Mutating a nanobody against a Staphylococcaceae phage protein

The target was a phage protein from Staphylococcaceae, or possibly one domain of it: MNYFLAIFKGKETDIKIITETKVIDEKSVSVPSHNYVKSLAEEIIELSHQNNLFHNDIKGIGLNIDDPEHIGYNSVESLKNDMTSTFGFEAIIDNDYEDLLVQLMK

The starting binder was a 118-residue nanobody (VHH): EVQLVESGGGLVQPGGSLTLSCAASGSTSGIVSMAWYRQAPGKKRELVAGIMRGDITGYMDSVKGRFTISRDNAKNSVYLQMNSLRAEDTAVYYCAAIMGIRRREEYWGQGTLVTVSS

Computed backbone of the complex, before any changes:
């Protein structure tokens, strides 16, 4: 199964395409905070297309972020809803990286 | 249920242009993404370009800068503008649509042939 993974680091976000056992591809990108979800989608979808992966090949997306207010959301639920609508599959958001992976791959 | 009908394929010389169209009909409000795939004889079907809600697009490397995917929501149609065509672009081109978020379903068109030859 293929998954999108994003790790918010402030100025940069690490984006990854992963399976249960390996990283298919990854890079660090600058994603503007004021339009974060759309800009993130543009970057990670481009990375997936470079790897011949499209929407139906991806099972979900995880975002590792401490505080949604850093990217302009007043709650995890509002961020999750925006990500789910933008990507077209369920989004998992967690500030704990290992818990994020468990939830994403469940 | 969604039905997809491709059109616009044909014979064109290298360096030429074609526009492919994909018209969607039926229960189209649930479409999350649409894509163009292609399959040359003896090769695996490959993703060419995709478009998601919010007009987020992506392309395979070999077509980037030459091909443009776009959507006309009023006509429930997706287009592939193909410029600077090369012999290796020869293939049957298929339109695909992904429906839904949790119970995602794929719908495929019948395909349209593009031949790039002198």
């Amino acid at each position: 199964m293929n998954y999108f993974l994003a790790i918010f680091k402030g100025k940069e976000t690490d984006i990854k395409i992963i399976t249960e056992t390996k990283v298919i591809d990854e890079k660090s990108v600058s994603v503007p905070s004021h339009n974060y979800v759309k800009s993130l989608a543009e970057e990670i979808i481009e990375l997936s297309h470079q790897n011949n992966l499209f929407h139906n090949d991806i099972k979900g997306i995880g975002l590792n972020i401490d505080d949604p207010e850093h990217i302009g959301y007043n709650s995890v639920e509002s961020l999750k809803n925006d990500m789910t609508s933008t990507f077209g599959f369920e989004a998992i958001i967690d500030n704990d990286y290992e818990d994020l992976l468990v939830q994403l791959m469940k | 249920e969604v039905q997809l009908v491709e059109s616009g394929g044909g014979l064109v010389q290298p360096g030429g242009s074609l526009t492919l169209s994909c018209a969607a009909s039926g229960s189209t409000s649930g479409i999350v993404s649409m894509a163009w795939y292609r399959q040359a004889p003896g090769k695996k079907r490959e993703l060419v370009a995709g478009i998601m809600r919010g007009d987020i697009t992506g392309y395979m490397d070999s077509v980037k800068g030459r091909f443009t995917i776009s959507r006309d929501n009023a006509k429930n149609s997706v287009y592939l503008q193909m410029n600077s065509l090369r012999a290796e672009d020869t293939a049957v081109y298929y339109c695909a649509a992904i429906m839904g978020i949790r119970r995602r379903e794929e719908y495929w068109g019948q395909g349209t042939l593009v031949t790039v030859s002198s």

The site spanned the target helix bearing A41, E42, I45, E46 and H49, the following stretch around F54, H55 and N56, and a helix end and loop from T84 to E90. The nanobody's CDR2 lay against that first helix, CDR1 and the framework met F54, and CDR3 reached from N56 to F89. Numbering is sequential along each chain and follows no antibody scheme. All structures and binding effects here were computed, and none was measured.

Step 1, I31F in CDR1, was predicted to be advantageous and was carried forward. Neither side chain made a lasting contact with the target. Elsewhere, binder I56 gained packing against target I45, and binder E106 stopped packing against target N56. The effect may have been indirect, since the contacts don't clearly explain it.

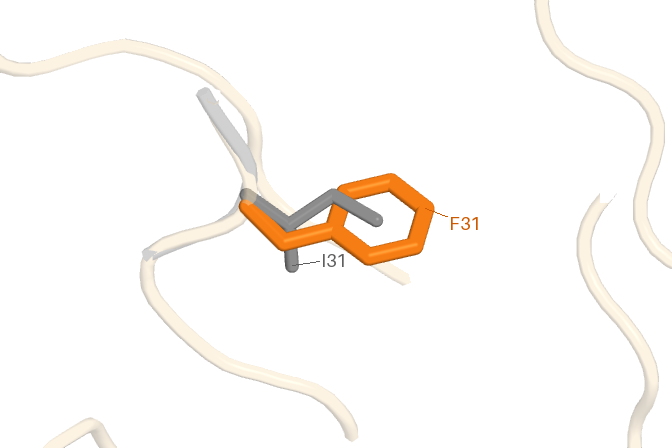
I31F is shown with the old side chain gray and the new one orange; target residues, blue in close-ups, are too distant to appear here. These views use one predicted model apiece and draw its polar contacts as dashes; the text counts only contacts that most of the models share.

Step 2, I98K in CDR3, was predicted to be severely damaging. The isoleucine had rested against target H55 and N56, whereas the lysine variant could not be placed reliably. A long, charged side chain probably suited this close-packed spot poorly, and I98 stayed.

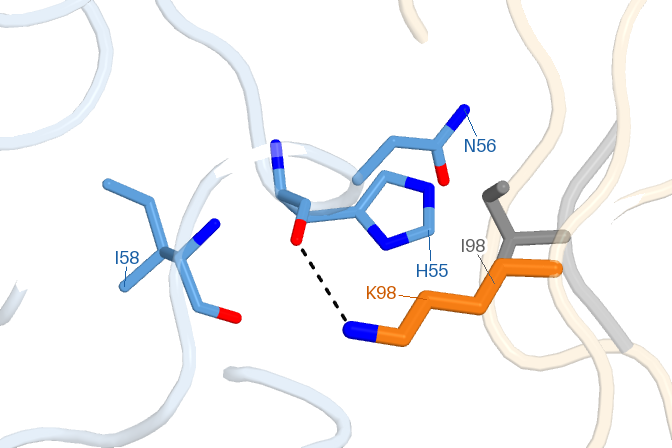
I98K is shown with target H55, N56 and I58.

Step 3 made G100S in CDR3, and the variant was predicted to bind far more weakly. The glycine had only grazed target G88, yet serine left no convincing complex. Perhaps the loop needed a backbone shape that glycine adopts easily. G100 was retained.

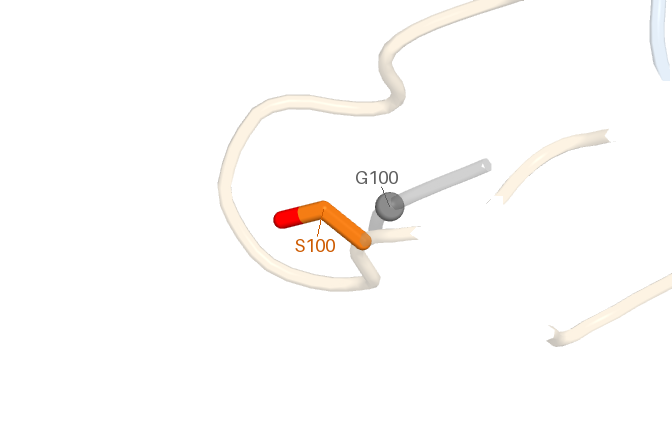
G100S is shown with no target residue near enough to draw.

In step 4, the CDR1 mutation G30S was predicted to be damaging and was dropped. G30 had no persistent target contact, so the contacts don't explain why the binding mode became uncertain with serine.

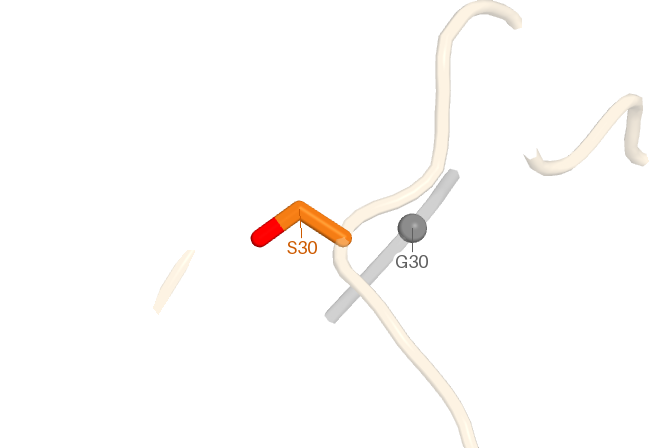
G30S is shown with no target residue in drawing range.

Step 5, E106P in CDR3, gave much weaker predicted binding and was discarded. The glutamate had hydrogen-bonded to target N56, and the variant had no dependable placement. Proline cannot offer that side-chain bond and may also have distorted the base of the loop.

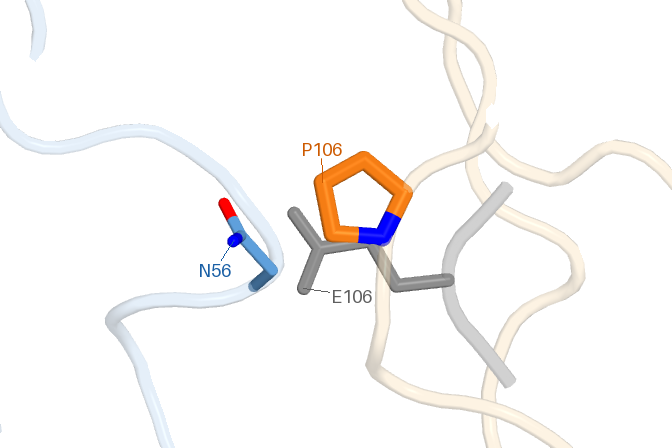
E106P is shown with target N56.

Step 6, M52F in CDR2, was predicted to be tolerated, with little change either way. Methionine had packed against target I45 and F87, while phenylalanine kept I45 and exchanged F87 for F54 and H55. Binder I56 also lost contact with target I45, and binder R104 lost a hydrogen bond to target H55. Gains and losses apparently cancelled, and the best design so far kept M52.

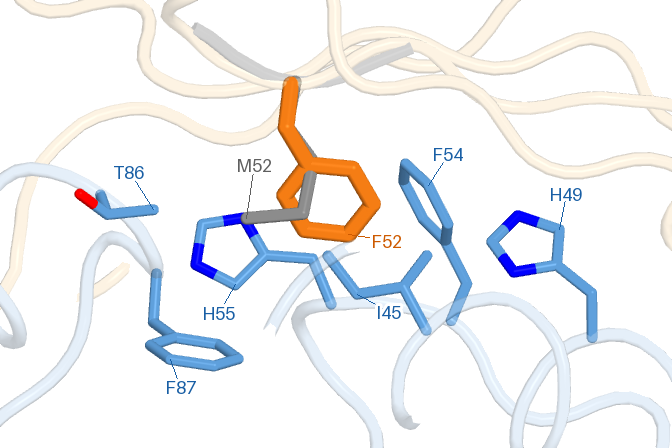
M52F is shown with target I45, H49, F54, H55, T86 and F87.

In step 7, I101A in CDR3 was predicted to be highly damaging and was rejected. Isoleucine had covered target T84, G88 and F89. Alanine yielded no trustworthy complex, plausibly because a methyl group was too short to reach that surface.

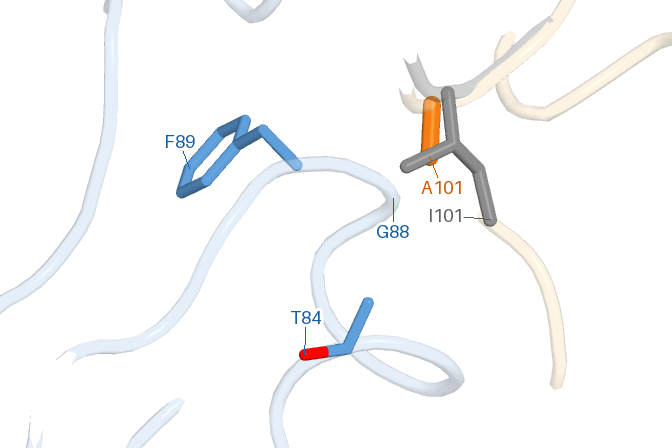
I101A is shown with target T84, G88 and F89.

Step 8 introduced S33Q in CDR1, which was predicted to weaken binding greatly, so serine stayed. It had sat against the rings of target F54 and H55. The glutamine variant could not be positioned with confidence, suggesting too little room for a long polar side chain.

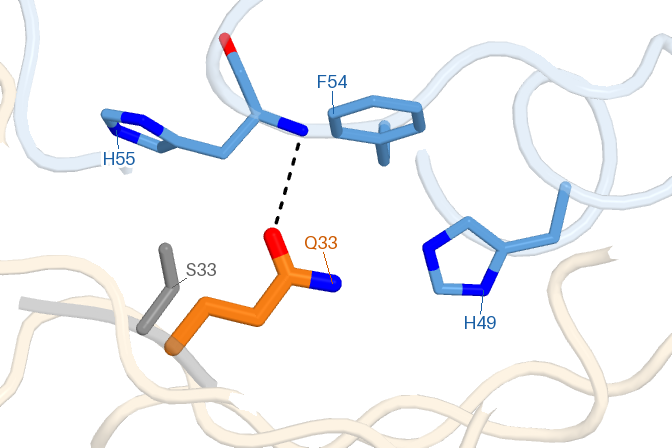
S33Q is shown with target H49, F54 and H55.

Step 9, I101L, was predicted to be very damaging and was not kept. Isoleucine's packing against target T84, G88 and F89 gave way to an uncertain binding mode. Leucine is the same size but branches farther from the backbone, which may have mattered in this particular design.

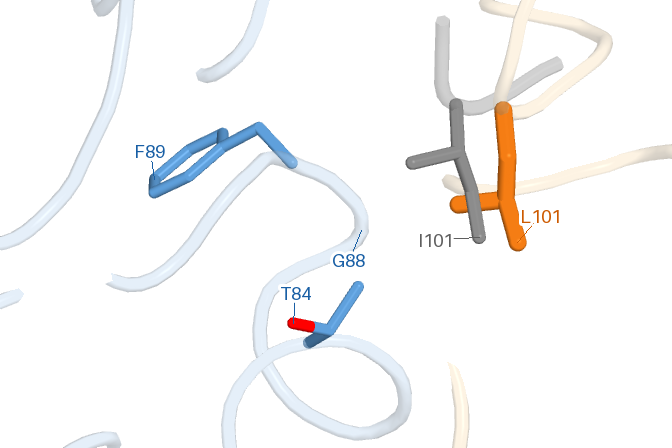
I101L is shown with target T84, G88 and F89.

With R104Y in CDR3, the step 10 variant was predicted to bind much more weakly and was set aside. Arginine had hydrogen-bonded to the target backbone at H55 and I58 and to the H55 side chain, while packing against H55 and F89. Tyrosine gave no reliable complex, probably because its ring and hydroxyl could not replace arginine's flexible reach and spread of donors.

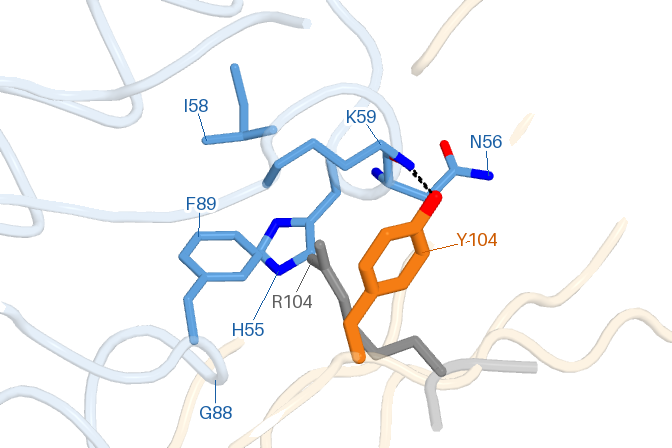
R104Y is shown with target H55, N56, I58, K59, G88 and F89.

Step 11, S33A, was predicted to be advantageous, making I31F+S33A the best design so far. Alanine kept serine's contacts with target F54 and H55, and binder I56 gained packing against target K38. A small nonpolar group likely suited those rings better than a hydroxyl, which is costly to bury without a partner.

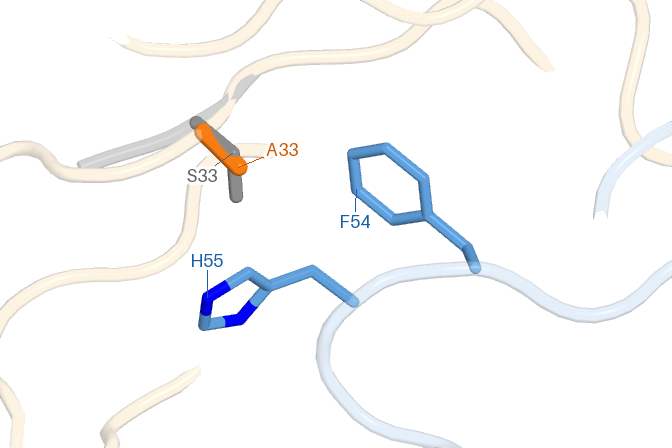
S33A is shown with target F54 and H55.

Step 12, G58I in CDR2, was predicted to be severely damaging, and glycine remained. Its backbone had hydrogen-bonded to target H49, whereas the isoleucine variant found no convincing fit. A branched side chain presumably prevented such a close approach to the helix.

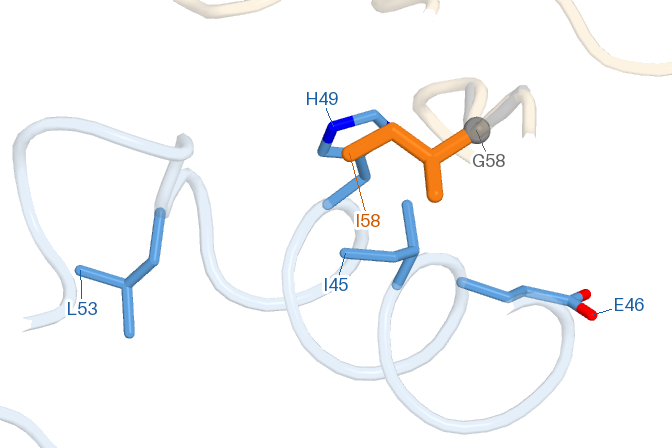
G58I, laid onto the earlier design's pose, is shown with target I45, E46, H49 and L53.

In step 13, I98A was predicted to weaken binding and was dropped. Isoleucine had by then packed against target F54, H55 and N56, but alanine reached only H55. Binder A33 and R104 also lost their packing against H55, and R104 lost a hydrogen bond to it. New backbone hydrogen bonds, from binder I101 to target G88 and binder R104 to target N56, apparently did not make up for the missing hydrophobic bulk.

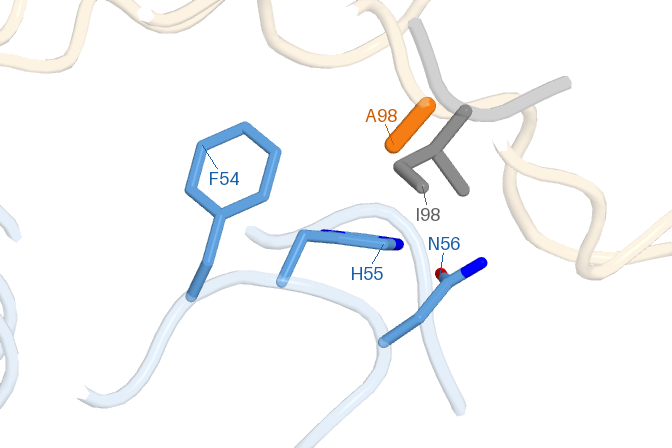
I98A is shown with target F54, H55 and N56.

Step 14 made M52Y, and the variant was predicted to bind far more tightly, so the mutation was carried forward. Where methionine had touched target I45 and F87, tyrosine packed against I45, H49, F54 and H55 and hydrogen-bonded to H49. Binder L47 gained contact with target L53, while binder I56 lost target I45. Phenylalanine had brought no benefit, which points to the hydroxyl and its bond to H49, although that earlier test lacked S33A.

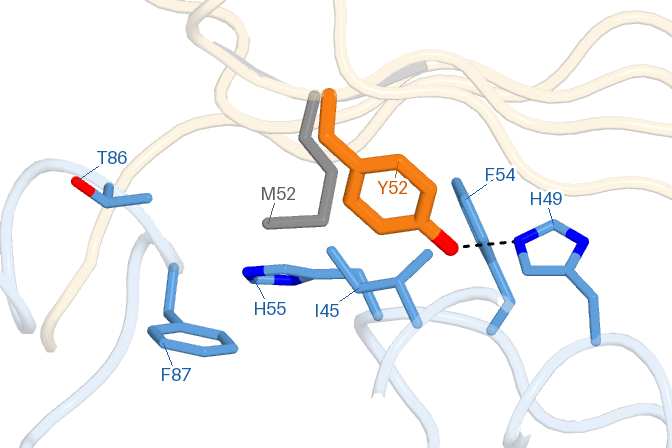
M52Y is shown with target I45, H49, F54, H55, T86 and F87.

Step 15, I56D in CDR2, was predicted to be highly damaging and was rejected. Isoleucine had lain across target K38, A41 and E42, and the aspartate variant could not be placed dependably. Lost nonpolar packing and repulsion from E42 may have outweighed any attraction to K38.

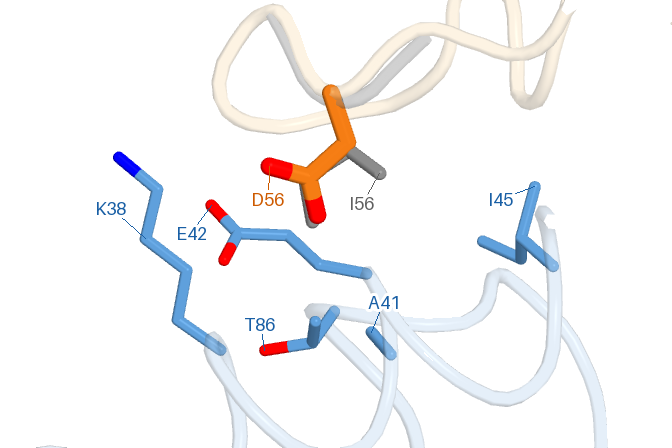
I56D, laid onto the earlier design's pose, is shown with target K38, A41, E42, I45 and T86.

For step 16, A33G, the prediction was weaker binding, so alanine stayed. It had packed against target F54 and H55, whereas glycine only brushed F54. Together with the serine and glutamine results, this suggested a space best filled by about one methyl group.

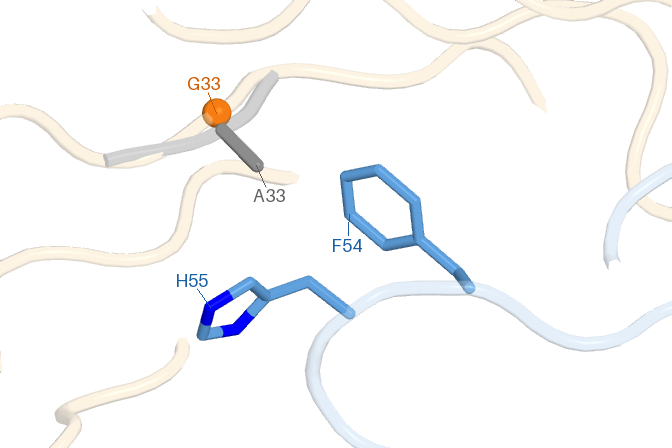
A33G is shown with target F54 and H55.

Step 17 applied I101L to the best design so far and was predicted to be tolerated, without a gain, so I101 was retained. Isoleucine had contacted target G88 and F89, and leucine kept only G88. The same mutation had been very damaging in the predictions before S33A+M52Y, so a better-anchored interface may have absorbed it, though neither mutation can be singled out.

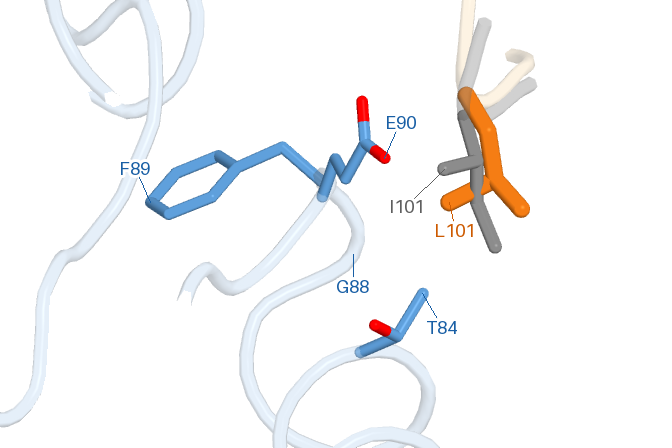
I101L is shown with target T84, G88, F89 and E90.

The best design overall was I31F+S33A+M52Y, predicted to bind far more tightly than the starting nanobody: EVQLVESGGGLVQPGGSLTLSCAASGSTSGFVAMAWYRQAPGKKRELVAGIYRGDITGYMDSVKGRFTISRDNAKNSVYLQMNSLRAEDTAVYYCAAIMGIRRREEYWGQGTLVTVSS

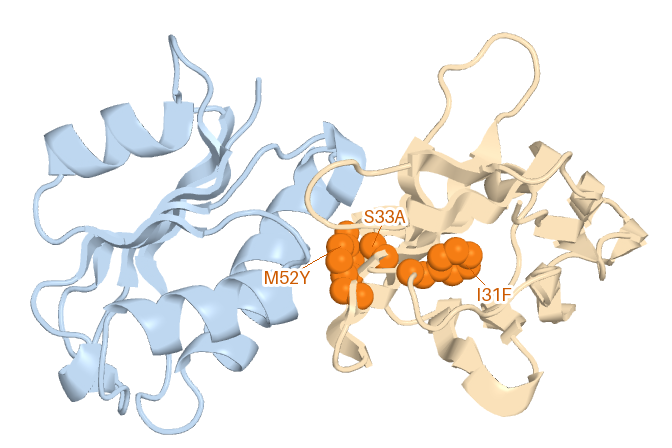
The whole final complex is shown with the target pale blue, the binder pale orange and the side chains changed by I31F+S33A+M52Y as orange spheres.

Against this target, the predictions favored a binder that closely surrounds target H49, F54 and H55. On the nanobody, that meant tyrosine at 52 for ring packing plus a hydrogen bond, alanine at 33 for a snug fit, a bulky hydrophobic residue such as isoleucine at 98, and arginine at 104 to engage the target backbone. Framework A35, Y37 and L47 also packed against target F54, and binder K64 formed a salt bridge with target E46, but these positions were not varied.

Around that core, the predictions favored branched hydrophobic side chains at binder positions 56 and 101, with isoleucine the safer choice at 101, and glutamate at 106 facing target N56. Phenylalanine was preferred at binder position 31 despite making no lasting contact. They argued against a positive charge at 98, a negative one at 56, proline at 106, tyrosine at 104, a long side chain at 33, and trimming A33, I98 or I101. Binder glycines 30, 58 and 100 were best left alone, judging by the single replacement tried at each.